# Designing a minibinder against SarZ

The target is SarZ, a helix-turn-helix transcriptional regulator from Clostridiaceae.

Target sequence: MEKHDIGKTLFTIHRYFRLFLNYKLKNYELSSAEFLVLLVMIKKDGLSQESINKGLQFDKGFLAKVAKSLENKGYIIRKINQEDRRAYRLFLTDKAKTFIPEIFKILNEWDDTILEGMTKKEMEILNNALDKMLKRVVIKYKKAKEEL

The site of interest brings together two parts of the target. One is a helix end and loop running from Met41 to Asp45. The other comprises the strand residue Leu92 and helical residues between Asp94 and Asp112.

The binder is a 92-residue miniprotein with this starting sequence: DSIEKAVERFLRKFAYNFYDMVNKVFKDDSKDDTEKAKRLIRRLAKRFIREFYKFLRKNPDFKNDPKKYEEAKKLFEKRVKKDKRQFLRFLD

Predicted complex (target, then binder):
């Protein structure tokens, strides 16, 4: 099997994903970063900014700017934890929830583009390989962060 | 009601109900109920197919036009299956 520069390929695919998002989101006045924050919040609402960022790995200050922008646009709100904690949790508004079907439509269009011509077996192999790679990166990053 | 408008309206409801269900399943931070969520998504898809059939049988734009009725039914079934697969992958 020929070796390829997997790191460069993943970076390039991600760069084009962000360009695709910017194109599709032009008429919604959302940035690709804001879209990605909303996407994380769909799976689990009520997360802290730190929890949202676990998957995104944005600079902390940049994430705060993105979250503030989404709040100003009416897509999210902040709530205090009901157990009288001083921790904020971020929640999707009704405006964001009515946008959820569009989020999945946009992601489906991307998937259709990059997976065109792949068989079900090829997709299963790809997904399994990517999952293994992701688990390895998460383990190493988590250890490195704890040593800082 | 056109075929496309009716199908799109129900697919939007399906996506919204998926979100609502996922948030209920994952409300408890101490549990990972991904497999429960996947089972519920499959049941939700079946429910939406049944609700769409009921809508078609009651709507004058569809119930009195057998060709339009069958076309709408087939299109929605195809699109629900596609969206269900996307939702299942989203949980992985």

Every structure and outcome here is a computed prediction, with no binding measurements behind it. The starting design has no reliably predicted position on the target. Each mutant is made from the best design so far and compared with it.

## 1. Tyr19→Phe

Tyr19, in the binder's first helix, has no dependable contacts to begin with. Does Tyr19→Phe strengthen binding?

No, predicted binding gets weaker, and the starting design stays. Neither version is placed with confidence, so contacts cannot explain the difference.

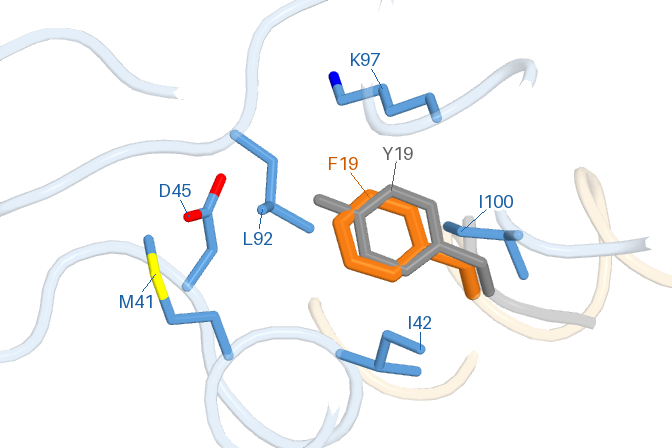
Tyr19→Phe is shown with the old side chain gray, the new one orange, and target Met41, Ile42, Asp45, Leu92, Lys97 and Ile100 blue. Only one of the repeated predictions is pictured each time, with dashes for its possible hydrogen bonds; the text follows the consensus of the predictions, so the two can differ.

## 2. Tyr16→Ile

Binder Tyr16, also in helix 1, likewise has no assignable partners. Is the Tyr16→Ile mutant worth pursuing?

Yes, it is predicted to bind far better and becomes the best design so far. The binder now takes a definite position, with Ile16 against target Asp94, Lys97 and Thr98. The compact, branched side chain probably fits the nonpolar portions of these residues better than a long aromatic one.

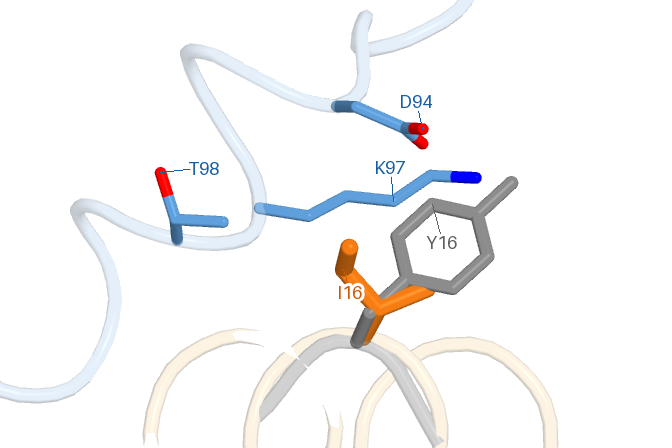
Tyr16→Ile is shown by target Asp94, Lys97 and Thr98, with the old binder overlaid on the new pose.

## 3. Phe90→Leu

Phe90, in binder helix 3, rests against target Ile42, Lys43 and Phe104. Can you tell whether Phe90→Leu affects binding?

It seems to: predicted binding weakens sharply, so Phe90 stays. The mutant can no longer be placed reliably. Leucine is still hydrophobic, which suggests that this patch needs the breadth of an aromatic ring.

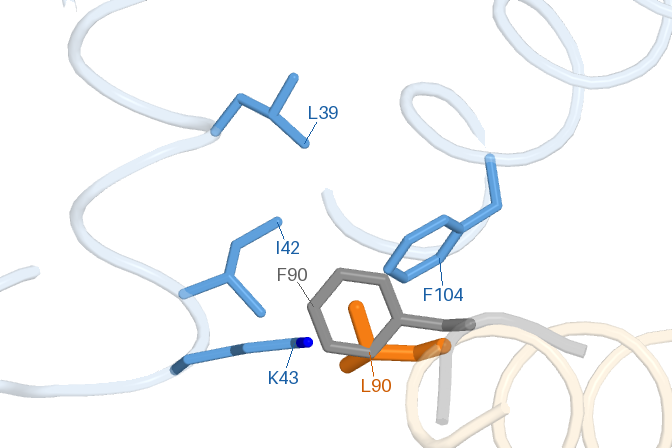
Phe90→Leu appears with target Leu39, Ile42, Lys43 and Phe104.

## 4. Tyr19→Asn

Binder Tyr19 now lies among target Ile42, Asp45, Leu92, Lys97 and Ile100, hydrogen-bonding to Asp45. Would Tyr19→Asn make a better or a worse binder?

A far worse one, by prediction, and it is dropped. The complex loses its defined arrangement. Small, polar asparagine probably cannot fill the largely hydrophobic space that the ring occupies.

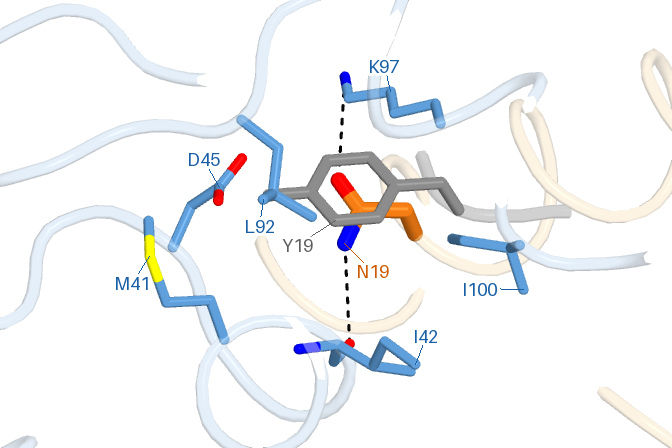
Tyr19→Asn appears with target Met41, Ile42, Asp45, Leu92, Lys97 and Ile100.

## 5. Phe87→Glu

Phe87, in binder helix 3, meets target Pro101 and Phe104. Does Phe87→Glu strengthen binding?

No, modelled binding gets much weaker, and Phe87 is retained. No trustworthy pose remains. The likely cost is trading a ring for a carboxylate on a nonpolar surface that offers the charge no partner.

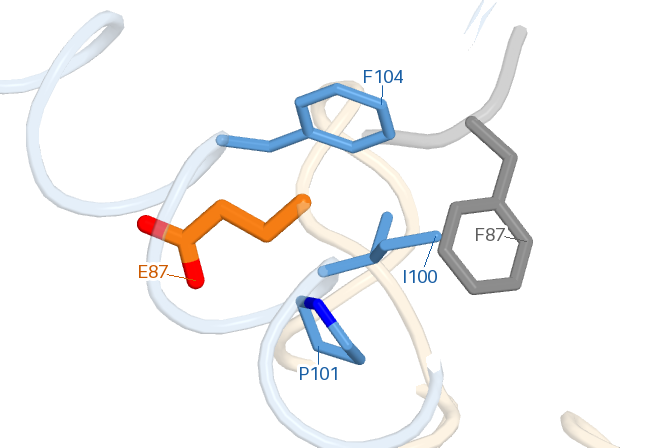
Phe87→Glu is shown by target Ile100, Pro101 and Phe104, with the mutant overlaid on the earlier pose.

## 6. Asp83→Gly

One turn earlier in helix 3, binder Asp83 touches target Pro101. Is the Asp83→Gly mutant worth pursuing?

No, it is predicted to bind far worse and is set aside. Its placement becomes uncertain. Glycine removes the contacting side chain and tends to destabilize helices, and either effect could be responsible.

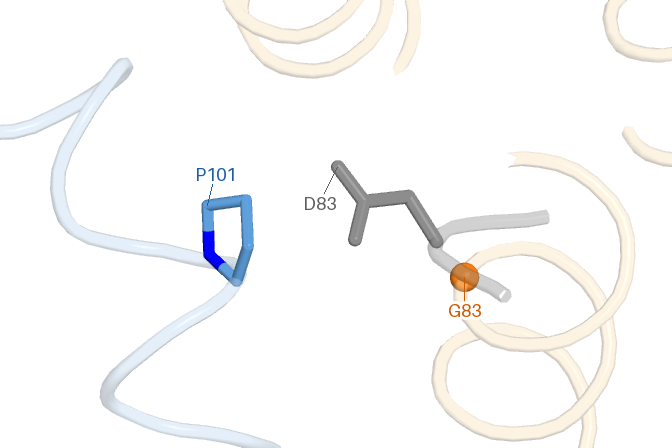
Asp83→Gly appears beside target Pro101.

## 7. Phe90→Trp

Binder Phe90 spans target Ile42, Lys43 and Phe104. Does Phe90→Trp affect how the binder holds the target?

It seems to: predicted binding improves, and Trp90 is carried forward. Tryptophan touches the same residues, but its larger ring system may cover them more fully. That reading also fits the loss with leucine.

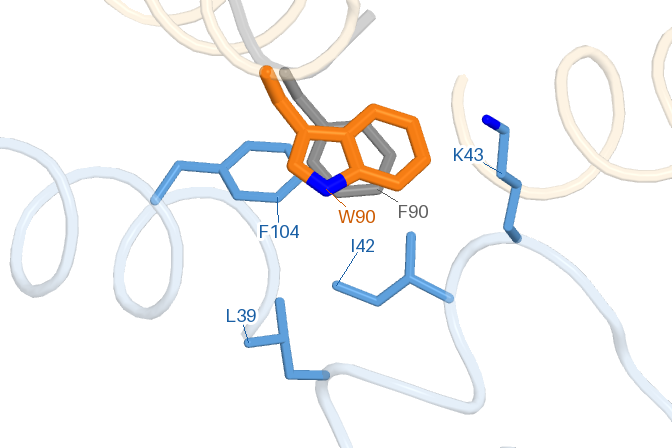
Phe90→Trp appears with target Leu39, Ile42, Lys43 and Phe104.

## 8. Arg89→His

Arg89, in binder helix 3, lies against target Asn108, hydrogen-bonds to it and forms a salt bridge with target Asp112. Would you expect Arg89→His to give a better or a worse binder?

The prediction is a worse binder, so Arg89 stays. Histidine only grazes Asn108, and the hydrogen bond and salt bridge disappear. Being shorter and mostly uncharged, it is probably unable to stand in for arginine.

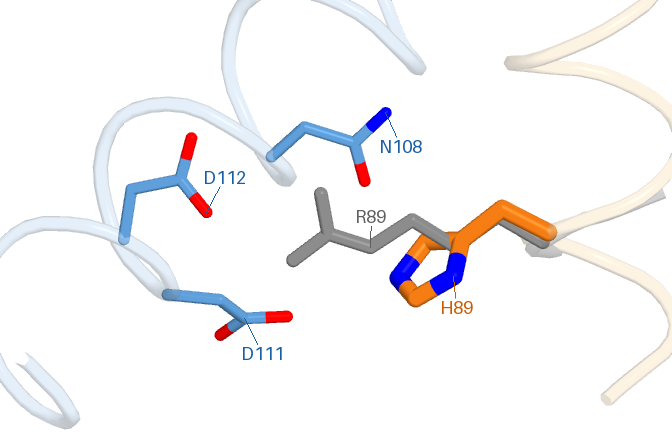
Arg89→His appears with target Asn108, Asp111 and Asp112.

## 9. Ala15→Ile

Ala15, in binder helix 1, sits against target Pro101. Does Ala15→Ile tighten binding?

No, computed binding gets far weaker, and alanine is kept. Ile15 still touches Pro101, but binder Phe18 loses contact with target Ile100. The added bulk may wedge the surfaces apart where a methyl group fits comfortably.

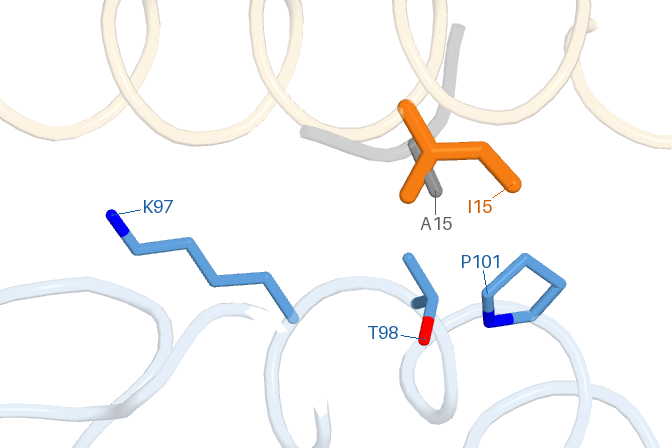
Ala15→Ile appears with target Lys97, Thr98 and Pro101.

## 10. Asn23→Gln

Asn23, in binder helix 1, hydrogen-bonds to the target backbone at Ile42 and Asp45. Is Asn23→Gln worth pursuing?

Yes, the mutant is predicted to bind better and becomes the best design so far. Gln23 keeps those bonds and also settles against target Lys44 and Asp45. Its extra methylene plausibly brings the same amide chemistry closer to the loop.

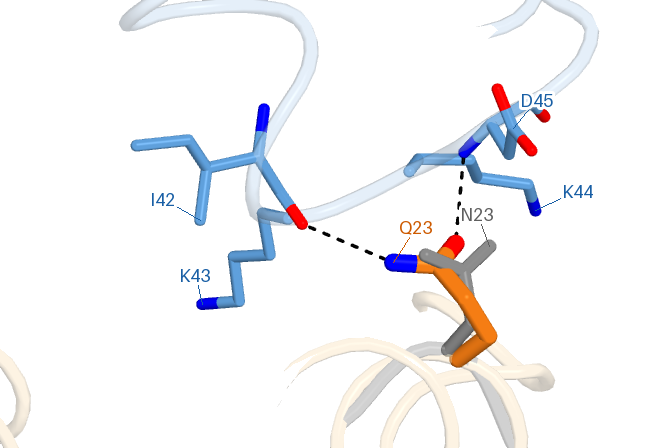
Asn23→Gln appears with target Ile42, Lys43, Lys44 and Asp45.

## 11. Trp90→Ile

Binder Trp90 covers target Ile42, Lys43 and Phe104. Can you tell whether Trp90→Ile changes binding?

It seems to: predicted binding weakens greatly, and Trp90 stays. Ile90 touches target Leu39, Lys43 and Phe104, and the binder shifts. Its Ile16 leaves target Asp94 and Lys97, while its Arg12 moves from target Thr98 to Pro101.

Binder Lys82 gains a salt bridge to target Asp112, and binder Asp83 a hydrogen bond to target Asn108, but these apparently do not compensate. As with leucine, an aliphatic side chain seems a poor substitute for a ring here.

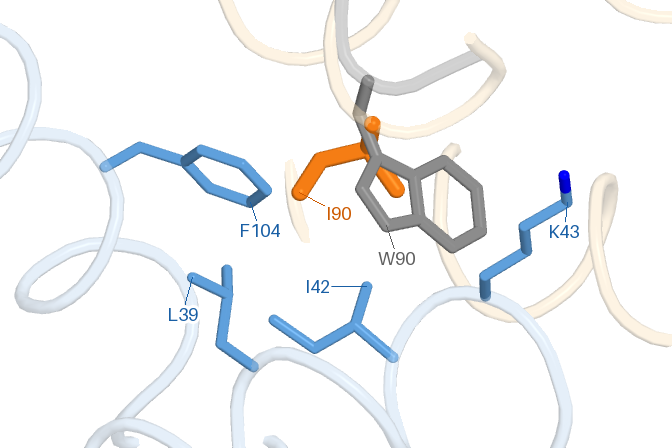
Trp90→Ile is shown by target Leu39, Ile42, Lys43 and Phe104, with the old binder overlaid on the new pose.

## 12. Ser30→Glu

Ser30 lies in a binder loop and makes no lasting target contact. Would Ser30→Glu make a better or a worse binder?

Neither; predicted binding stays comparable, and serine remains. Glutamate finds no steady partner either, so its charge probably matters little to the interface.

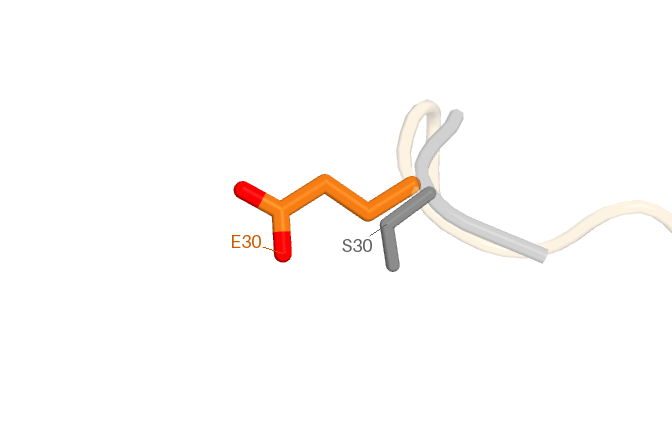
Ser30→Glu is shown with no target residue near enough to draw.

## 13. Asn17→Ala, Tyr19→Phe and Gln86→Leu

In binder helix 1, Asn17 has no steady partner, while Tyr19 contacts target Ile42, Asp45, Leu92, Lys97 and Ile100 and hydrogen-bonds to Asp45. In helix 3, Gln86 touches target Phe104 and Lys105. Do Asn17→Ala, Tyr19→Phe and Gln86→Leu together strengthen binding?

Yes, predicted binding strengthens, and all three are carried forward. Ala17 stays clear of the target, Phe19 keeps the tyrosine's neighbours without its hydrogen bond, and Leu86 adds target Pro101 to the existing contacts. Binder Gln23 no longer rests on target Lys44.

Leucine may suit the nonpolar patch, and alanine may steady the helix, but no replacement can be credited separately. Tyr19→Phe alone is unfavorable in the starting design, so here it could be either helpful or a cost that the others outweigh.

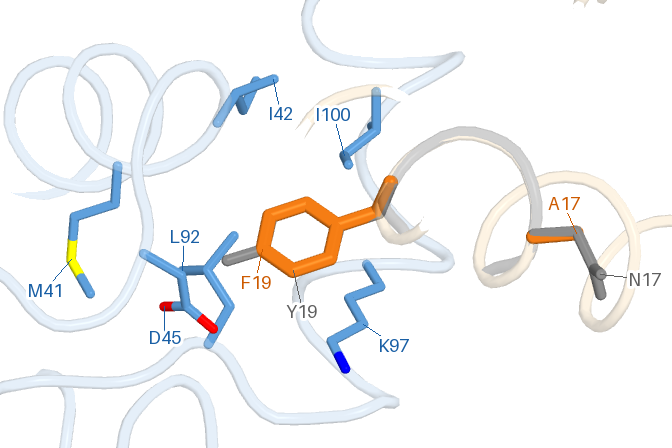
Tyr19→Phe and Asn17→Ala appear with target Met41, Ile42, Asp45, Leu92, Lys97 and Ile100.

## 14. Arg9→Lys

Arg9, in binder helix 1, does not consistently touch the target. Is the Arg9→Lys mutant worth pursuing?

Not for binding, which is predicted to be essentially unchanged, so Arg9 stays. Lysine also lacks a steady contact and preserves the charge, which probably explains the indifference.

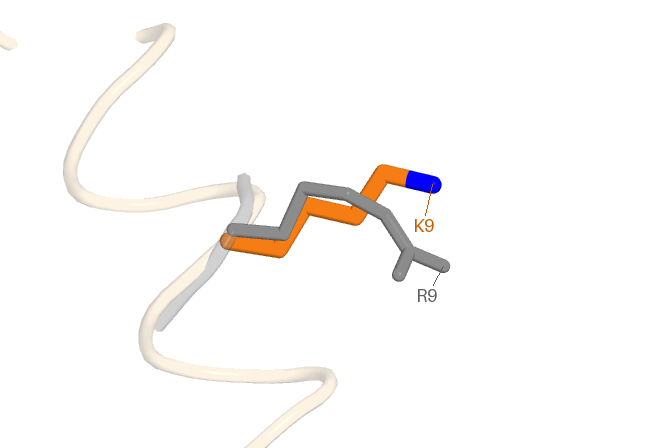
Arg9→Lys is shown with no target residue in drawing range.

## 15. Phe55→Gln

Phe55, in binder helix 2, has no regular target partner. Does Phe55→Gln affect binding?

It doesn't appear to in the prediction, and Phe55 is retained. Glutamine also stays off the interface, suggesting that this ring contributes little to recognition.

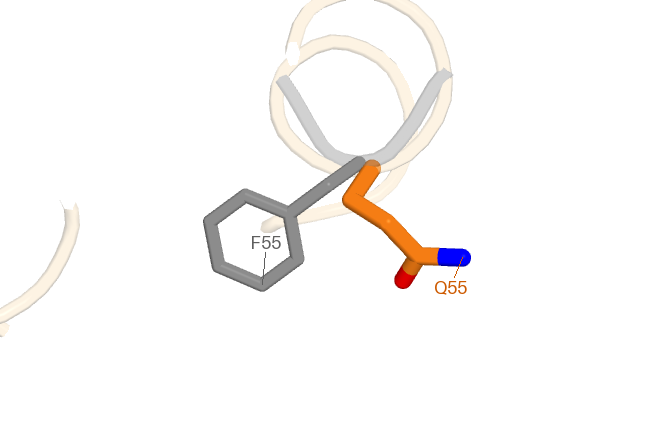
Phe55→Gln is shown with no target residue close enough to include.

## 16. Asp33→Ala

Asp33, in a binder loop, makes no persistent target contact. Would you judge the Asp33→Ala mutant a better or a worse binder?

It is modelled as a far worse binder and is discarded. Ala33 has no steady contact either, but binder Val22 loses its packing against target Lys43, while binder Gln23 gains a hydrogen bond to that residue's backbone. These small changes do not readily explain so large a loss; the aspartate may help organize the binder's own loop.

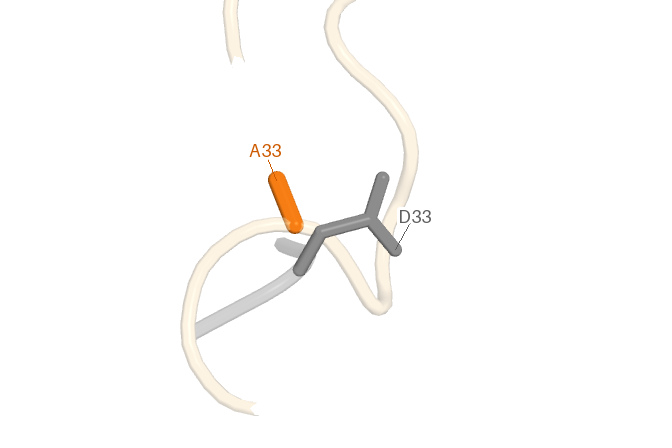
Asp33→Ala is shown with no target residue near enough to draw.

## 17. Phe10→Gly, Arg43→Lys and Ile49→Val

The binder's Phe10 in helix 1, and its Arg43 and Ile49 in helix 2, all lack steady target contacts. Do Phe10→Gly, Arg43→Lys and Ile49→Val together strengthen binding?

No, predicted binding stays about the same, and none is kept. The new residues also remain off the interface, the likely reason for the tolerance, although their separate effects are unknown.

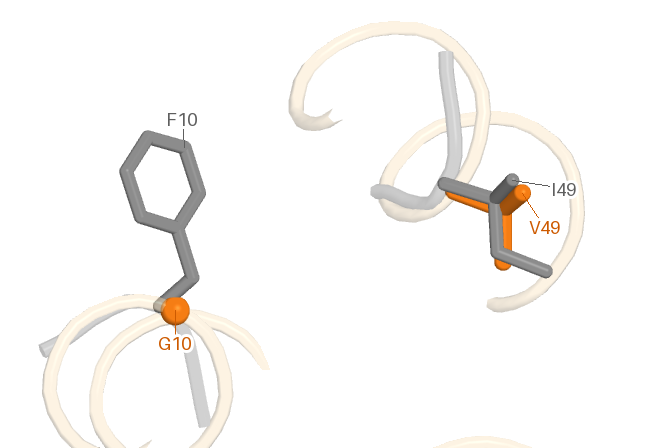
Phe10→Gly and Ile49→Val are shown with no target residue in drawing range.

## 18. Tyr53→Lys

Tyr53, in binder helix 2, has no lasting contact with the target. Is Tyr53→Lys worth pursuing?

No, the mutant is predicted to bind far worse, so Tyr53 stays. Lys53 finds no target partner, yet the pose changes. Binder Arg12 leaves target Thr98 for Pro101 and a salt bridge with Glu102, while binder Ile16 trades target Asp94 and Lys97 for Pro101. The effect looks indirect: tyrosine may support the arrangement of the binder's helices.

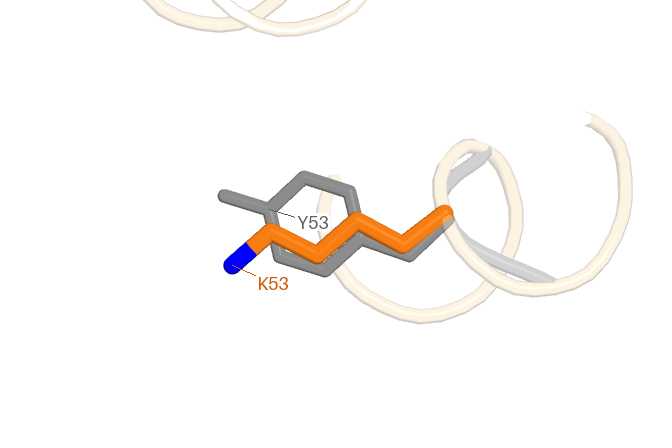
Tyr53→Lys is shown with the old binder overlaid on the new pose and no target residue near enough to draw.

## 19. Tyr69→Arg

Tyr69, in binder helix 3, does not steadily engage the target. Can you tell whether Tyr69→Arg affects binding?

It doesn't appear to: computed binding is similar, and Tyr69 remains. Arginine makes no steady contact either, and the binder presumably accommodates it without disturbing the interface.

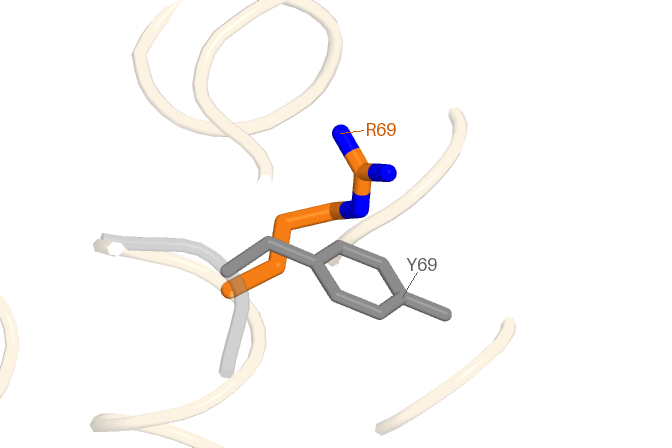
Tyr69→Arg is shown with no target residue close enough to include.

## The resulting design

The best design overall is mutant 13, which carries Tyr16→Ile, Asn17→Ala, Tyr19→Phe, Asn23→Gln, Gln86→Leu and Phe90→Trp. It is predicted to bind far better than the start, through a confidently modelled interface.

Final sequence: DSIEKAVERFLRKFAIAFFDMVQKVFKDDSKDDTEKAKRLIRRLAKRFIREFYKFLRKNPDFKNDPKKYEEAKKLFEKRVKKDKRLFLRWLD

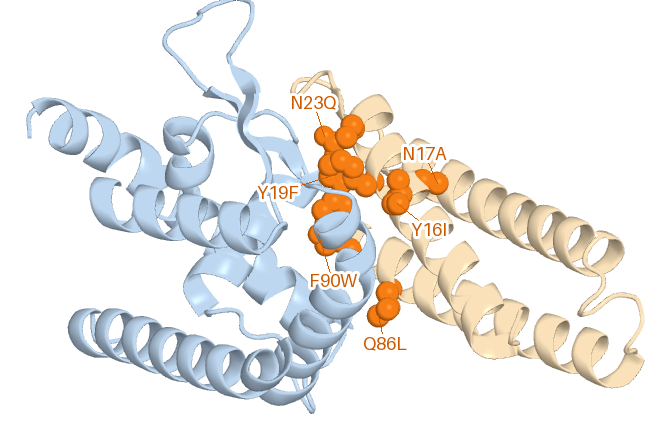
The final complex has the target pale blue, the binder pale orange and the side chains that differ from the start as orange spheres.

## What SarZ wants from a binder

The predictions favor an interface carried by binder helices 1 and 3. On helix 1, they favor a small residue at 15 against target Pro101, isoleucine at 16 against target Asp94, Lys97 and Thr98, and an aromatic ring at 19 among target Ile42, Leu92 and Ile100. Glutamine at 23 supplies hydrogen bonds to the target backbone.

On helix 3, they favor nonpolar cover for target Pro101 and Phe104, provided by binder Phe87 and Leu86, though the leucine is tested only in combination. Position 90 does best with a broad aromatic ring, tryptophan ahead of phenylalanine. At 89, long, positively charged arginine reaches target Asn108 and Asp112.

The predictions argue against bulk at binder position 15, a small polar residue at 19, glycine at 83, negative charge at 87, histidine at 89 and aliphatic side chains at 90. They also favor keeping binder Asp33 and Tyr53: several positions outside the interface tolerate change, but lacking a target contact does not make a residue safe to replace.